Student: The target is a YmaF-like protein from Bacillales: MEIPVTGFVVNNNDSDSEHSHILYLTSWNGIPIHVHEFKGVTSFDVGHDHRYASKTEPAPSGVQHVHRYCTFTSVDNEHRHLIKGVTGPAIPLRGGGHFHCFEGCTTVSGAIPHTHEYSGKTGDALDC

The starting binder is: LLWKIRFTLFYIDPESGERKTRTIEIKNFKSLEEAERVLKEKLQELAREGRKKFGSDNGHIIAEVLPQN

Here is the predicted structure of the unmutated complex.
Amino acid sequence: MEIPVTGFVVNNNDSDSEHSHILYLTSWNGIPIHVHEFKGVTSFDVGHDHRYASKTEPAPSGVQHVHRYCTFTSVDNEHRHLIKGVTGPAIPLRGGGHFHCFEGCTTVSGAIPHTHEYSGKTGDALDC
Amino acid sequence: LLWKIRFTLFYIDPESGERKTRTIEIKNFKSLEEAERVLKEKLQELAREGRKKFGSDNGHIIAEVLPQN
Repeated sequence: MEIPVTGFVVNNNDSDSEHSHILYLTSWNGIPIHVHEFKGVTSFDVGHDHRYASKTEPAPSGVQHVHRYCTFTSVDNEHRHLIKGVTGPAIPLRGGGHFHCFEGCTTVSGAIPHTHEYSGKTGDALDC
Repeated sequence: LLWKIRFTLFYIDPESGERKTRTIEIKNFKSLEEAERVLKEKLQELAREGRKKFGSDNGHIIAEVLPQN
């Protein structure tokens, strides 16, 4: 029995070009899963901030859930931090779909050891 | 331009009970179409193996075709 696979196009824009790629999601038991866009700018500390842009880890669709996340920030002032944590529960959008709130502190990094705070809302779910 | 496939597996190790993340890459594809064909075949293999090894309720896979630098 083949496990269902969902594929969809994700745009990945950078300063020099615009391009897209296909992201495929599956669960081992074939249930529907999804991810969210996860991005923002950290707090300004020690004279700088960092950007981050990634996707959450997958979670089951159609039930109440949270998403884990783990990504590096941009390199600024010759260092970067890791952002790792868990979102809040799904918050429904009026027209359908949902988002999650998130907040936390980065890992320690930099020549002068420090952290940054981060918070925000995810984008809507990415699925078929 | 070369292409690579990146698989990211998220599962719970049944012996430790800990959440694990594993990354597997297959590189050196000369066309997007070939990379996607291999992705789909390998994805089924990885999912079947993961289900067998770690149980059906405990795993997800994200797979992408990305430019290879």

Tutor: All structures and outcomes here are computed predictions, untested by experiment.

Student: The first round is F54→Y, in the binder's helix, where F54 rests on target W28. What happens?

Tutor: The ranking holds level, so the parent sequence stays. Tyrosine still lies on W28, suggesting either ring serves.

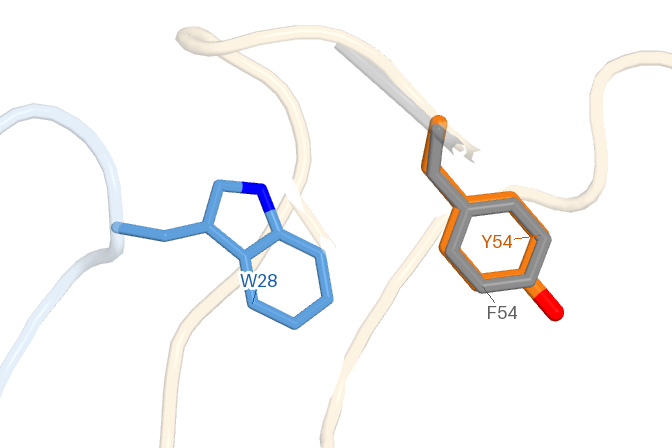
F54→Y beside target W28, with the old side chain gray, the new one orange and target residues blue. In every panel, a dashed line is a polar contact in that particular model; the text counts only contacts that most of the models share.

Student: And L66→E, on the binder's third strand, where leucine touches target H21?

Tutor: It ranks about the same and isn't kept. Glutamate finds no steady partner, so the leucine contact seems dispensable.

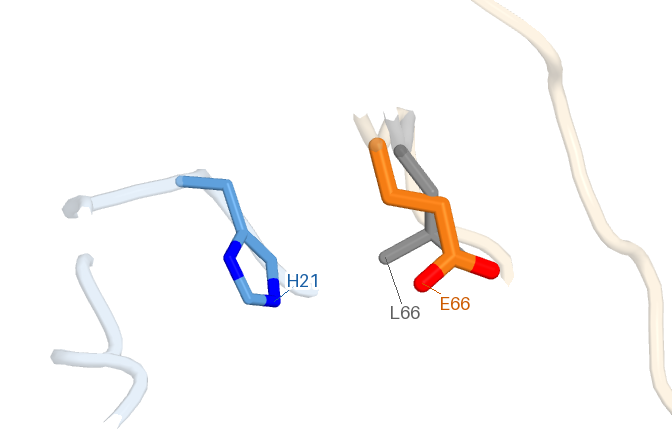
L66→E near target H21.

Student: What about E36→R/F54→N/I61→L? Helix residue E36 grazes target I22 and Y24, and F54 meets W28. Third-strand I61 contacts target T26 and W28, with a backbone hydrogen bond to T26.

Tutor: That ranks worse, with no reliable pose. Losing a ring or a strand-favoring branched residue might matter, but the changes can't be separated.

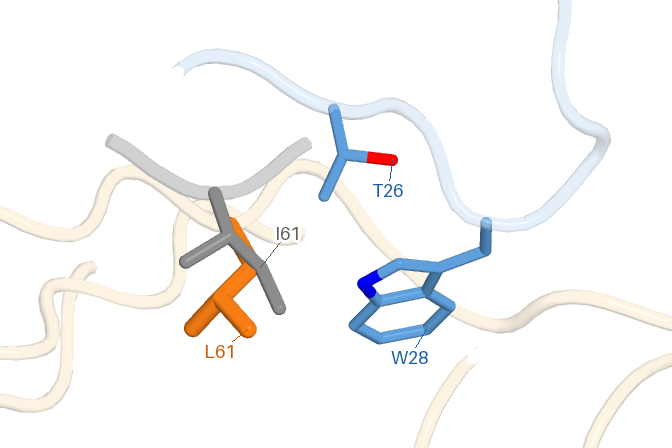
I61→L near target T26 and W28, with the variant overlaid on the earlier pose.

Student: Next is L39→Q/G59→D/E64→A. Helix residue L39 touches target Y24, loop residue G59 pairs backbones with W28, and third-strand E64 hydrogen-bonds to H21 and touches L23.

Tutor: Worse, and the binder's placement is uncertain. Each change alters an interface residue, so any could be responsible.

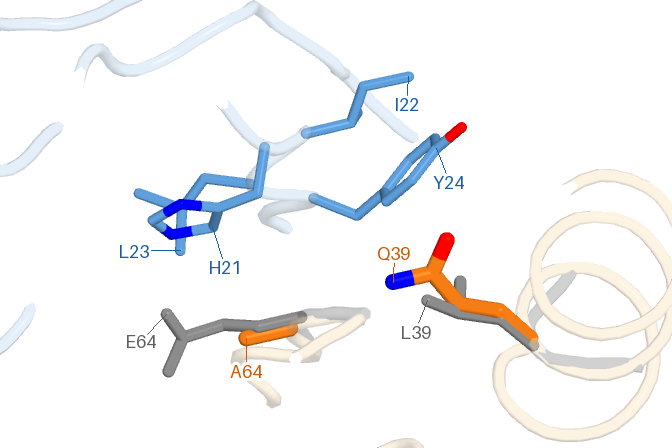
E64→A/L39→Q near target H21, L23 and Y24, superimposed on the earlier pose.

Student: How does F10→Y/I62→V fare? First-strand F10 lies against target E57 and P58, and third-strand I62 against L23, L25 and P58.

Tutor: The ranking barely moves, and the parent sequence stands. Both replacements keep those partners, as their similar chemistry would suggest.

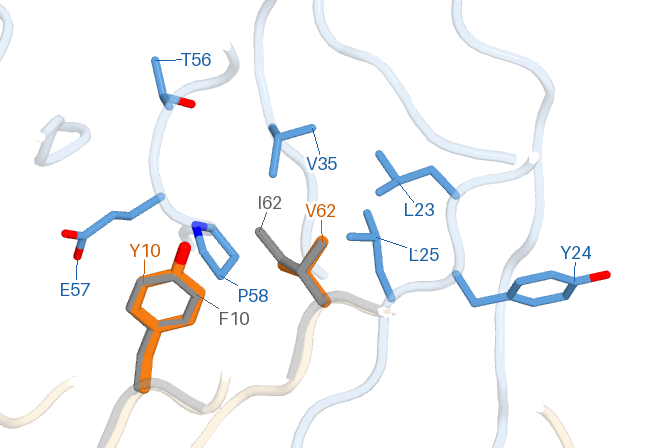
I62→V/F10→Y with target L23, L25, E57 and P58.

Student: And N58→G, where the loop asparagine only brushes target W28?

Tutor: This ranks better and becomes the parent sequence. Glycine makes no steady contact, but binder G59 gains a backbone hydrogen bond to target S27, while binder S56 loses its bond to target N29. Added flexibility may let the loop resettle.

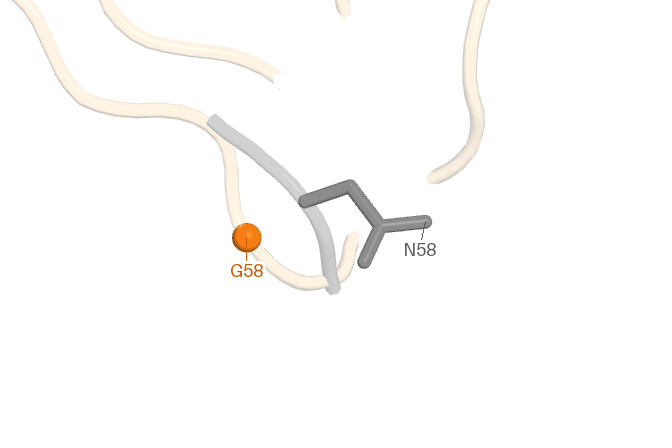
N58→G, with no target residue close enough to draw.

Student: Then R19→D/R51→Y? Second-strand R19 touches the like-charged target R68. Helix residue R51 contacts target I3 and W28, hydrogen-bonding to the W28 backbone.

Tutor: It ranks far worse, without a dependable pose. Removing the charge repulsion sounds helpful, but tyrosine may fail to replace arginine's flexible reach. Neither change is isolated.

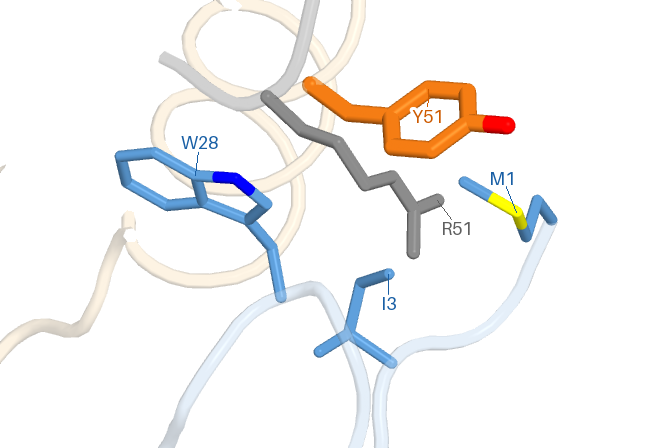
R51→Y near target M1, I3 and W28.

Student: What of L43→M/H60→S? In the helix, L43 touches target V5 and T26. On the third strand, H60 hydrogen-bonds to target S27 and touches I33 and P58.

Tutor: The pair ranks far better and is carried forward. M43 adds target Y24 and L25 to leucine's partners, while S60 retains only P58, and binder G59 loses its bond to S27. Flexible methionine may fit the target strand more closely, and serine may relieve crowding.

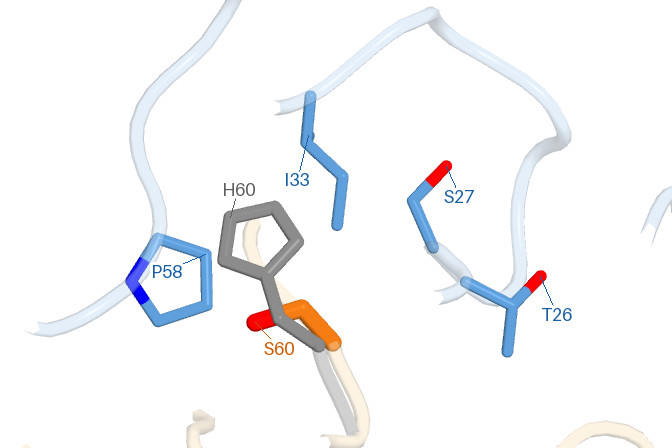
H60→S among target T26, S27, I33 and P58.

Student: Now F10→Y/I62→M, with F10 on target E57 and P58, and I62 on L23, L25 and P58?

Tutor: Better, and both join the parent sequence. Y10 keeps its partners, while M62 trades target P58 for K55. Methionine's reach is a plausible cause, since tyrosine with valine was neutral, though in an earlier background.

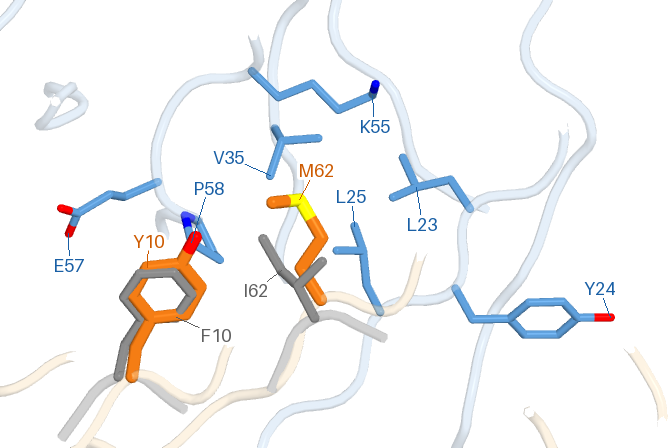
I62→M/F10→Y with target L23, L25, K55, E57 and P58.

Student: And E64→F? The glutamate now hydrogen-bonds to target S20 and forms a salt bridge with K55.

Tutor: The design ranks worse. Phenylalanine touches target L23 but can make neither polar interaction, and binder V65 loses its backbone bond to target H21. This spot probably prefers an acidic side chain.

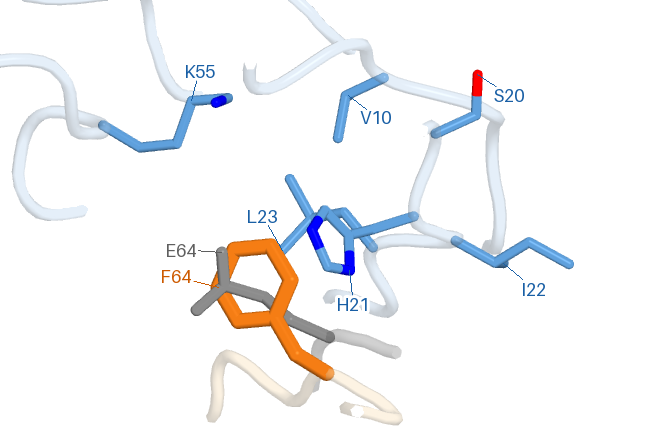
E64→F near target S20, H21, L23 and K55.

Student: What about L46→V/E64→P? Helix residue L46 grazes target W28, and E64 has those same polar partners.

Tutor: Far worse, and no pose is trustworthy. Proline removes the charge and tends to disrupt strands, although valine, a poor helix former, may contribute.

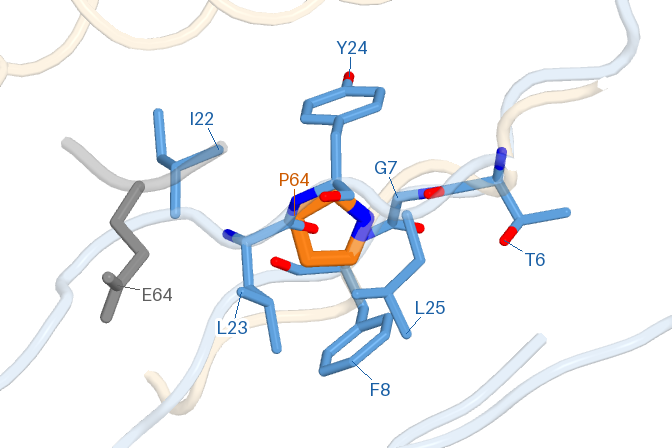
L46→V/E64→P, shown at position 64 near target I22, L23 and Y24 and overlaid on the earlier pose.

Student: Next comes E36→F/L39→Y. Both old residues touch target Y24, and E36 also hydrogen-bonds to it and contacts I22.

Tutor: These rank far worse. F36 keeps only I22, and although Y39 still meets Y24, binder K40 loses its contact and hydrogen bond there. The rings may crowd out that tyrosine's polar partners.

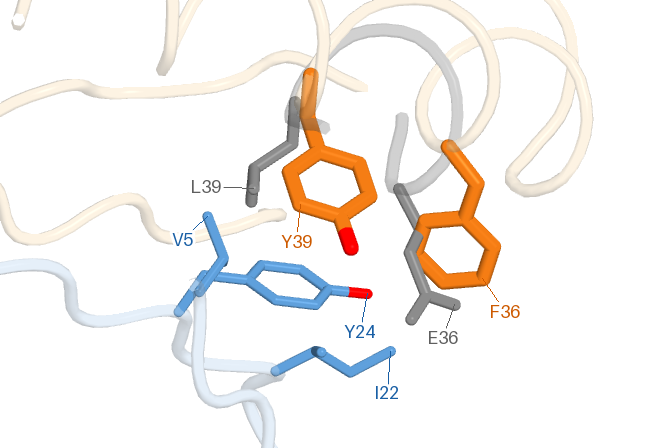
E36→F/L39→Y around target V5, I22 and Y24.

Student: And S60→N, where serine sits against target S27?

Tutor: That change alone ranks far worse. Asparagine touches target I33 and P58, as histidine did, and binder E36 and K40 lose interactions with target Y24. A larger side chain here may nudge the binder out of position.

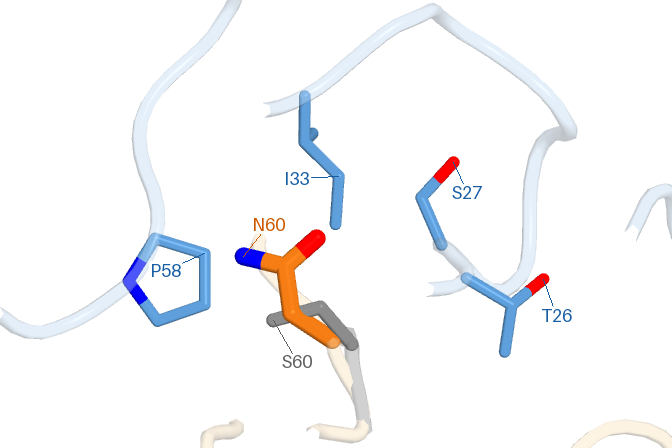
S60→N among target T26, S27, I33 and P58.

Student: What happens with I61→H, where isoleucine contacts target T26 and pairs with its backbone?

Tutor: The ranking is far worse, and the pose is unresolved. A branched hydrophobic residue probably supports this strand pairing better than a polar ring.

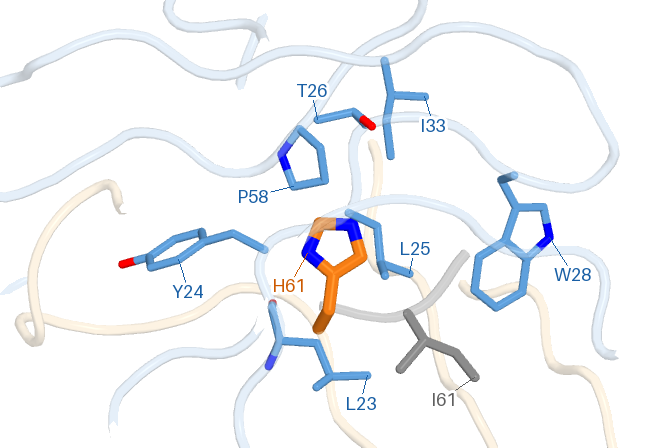
I61→H near target L25, T26 and W28.

Student: And R6→H/R51→W? First-strand R6 forms a salt bridge with target E18, and R51 touches target I3.

Tutor: It ranks worse. H6 has no steady partner, W51 moves onto target W28, and binder K40 loses its bond to target Y24. The missing salt bridge or the bulky ring could explain it.

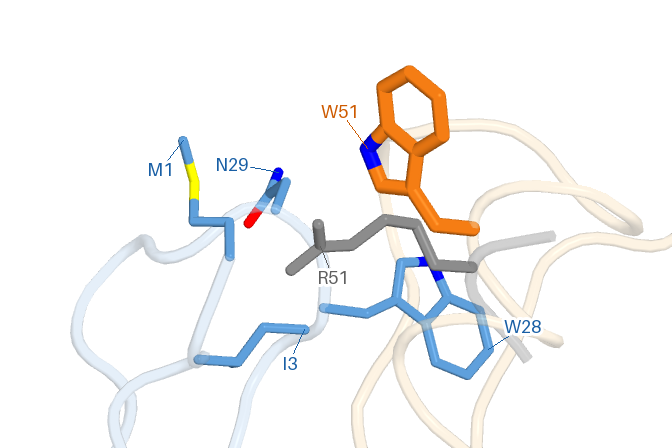
R51→W near target I3, W28 and N29.

Student: How about R19→A/R48→V/R51→P? R19 meets target R68, helix residue R48 brushes target M1 and I3, and R51 rests on I3.

Tutor: The result is far worse. A19 loses contact, V48 just grazes I3, P51 touches target W28, and binder E36 leaves target I22 and Y24. Proline may distort the helix, though it isn't tried alone.

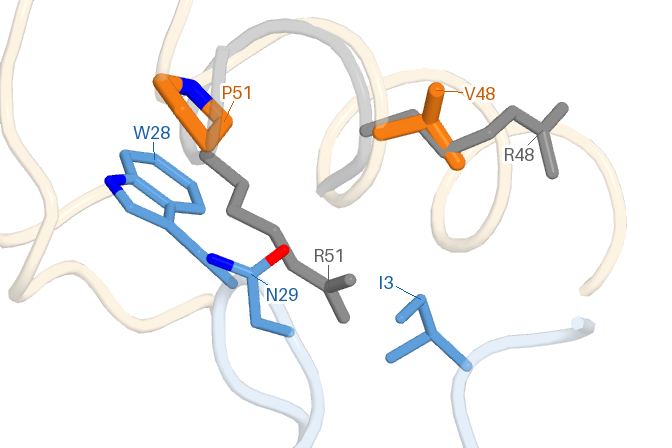
R48→V/R51→P near target I3, W28 and N29, with the old binder overlaid on the new pose.

Student: And T23→I/A47→E/G58→N? Second-strand T23 and loop residue G58 have no steady partners, while helix residue A47 touches target I3.

Tutor: This ranks better and is kept. The pose shifts, and the helix loses contacts with target I3 and V5. E47 hydrogen-bonds to target T26 and lies against W28, I23 brushes target V9 and V10, and the restored N58 stays free. The new hydrogen bond may help, but the credit can't be assigned.

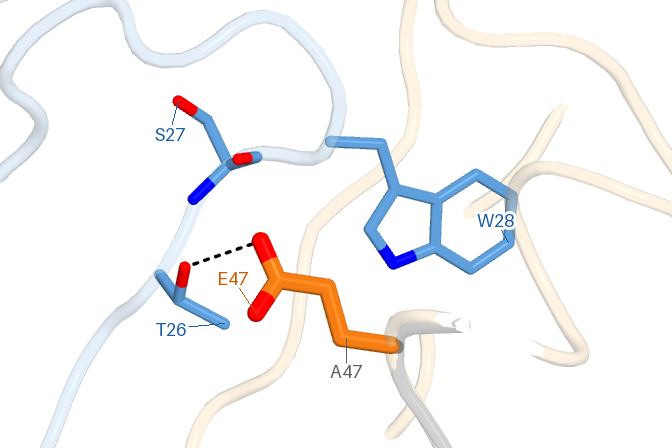
A47→E near target T26, S27 and W28, with the old binder superimposed on the new pose.

Student: Which design is best overall?

Tutor: That last one, which ranks far better than the start and has a confidently predicted interface. It carries F10→Y/T23→I/L43→M/A47→E/H60→S/I62→M: LLWKIRFTLYYIDPESGERKTRIIEIKNFKSLEEAERVLKEKMQELEREGRKKFGSDNGSIMAEVLPQN

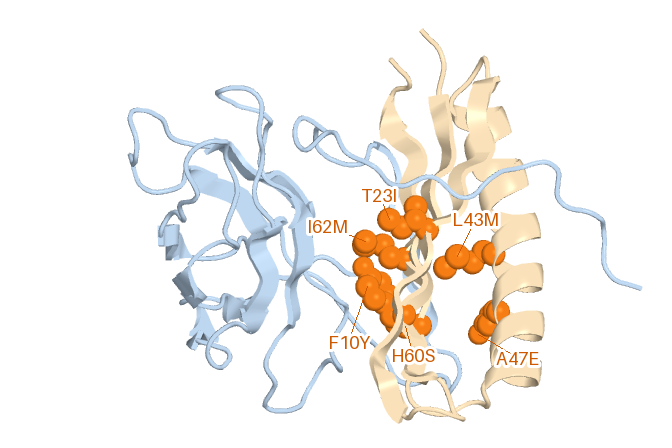
The final complex, with the target pale blue, the binder pale orange and side chains that differ from the start as orange spheres.

Student: So what does this target want from a binder?

Tutor: The predictions favor backbone pairing of binder residues 59, 61, 63 and 65 along target H21 to W28. Along that strand they favor small serine at 60, isoleucine at 61, methionine at 62 against target L23 and L25, and glutamate at 64 for target S20 and K55.

In the helix, the favored arrangement surrounds target Y24 with polar E36 and K40 and hydrophobic L39 and M43. Binder E47 bonds to target T26, while R51 and a ring at 54 cover target W28. A ring at binder position 10 meets target E57 and P58.

The predictions argue against enlarging binder residue 60, putting a polar ring at 61 or replacing the acid at 64. Rings at 36 and 39, replacements for R51 and prolines within the helix or strand also look unfavorable, though these appear only in combinations.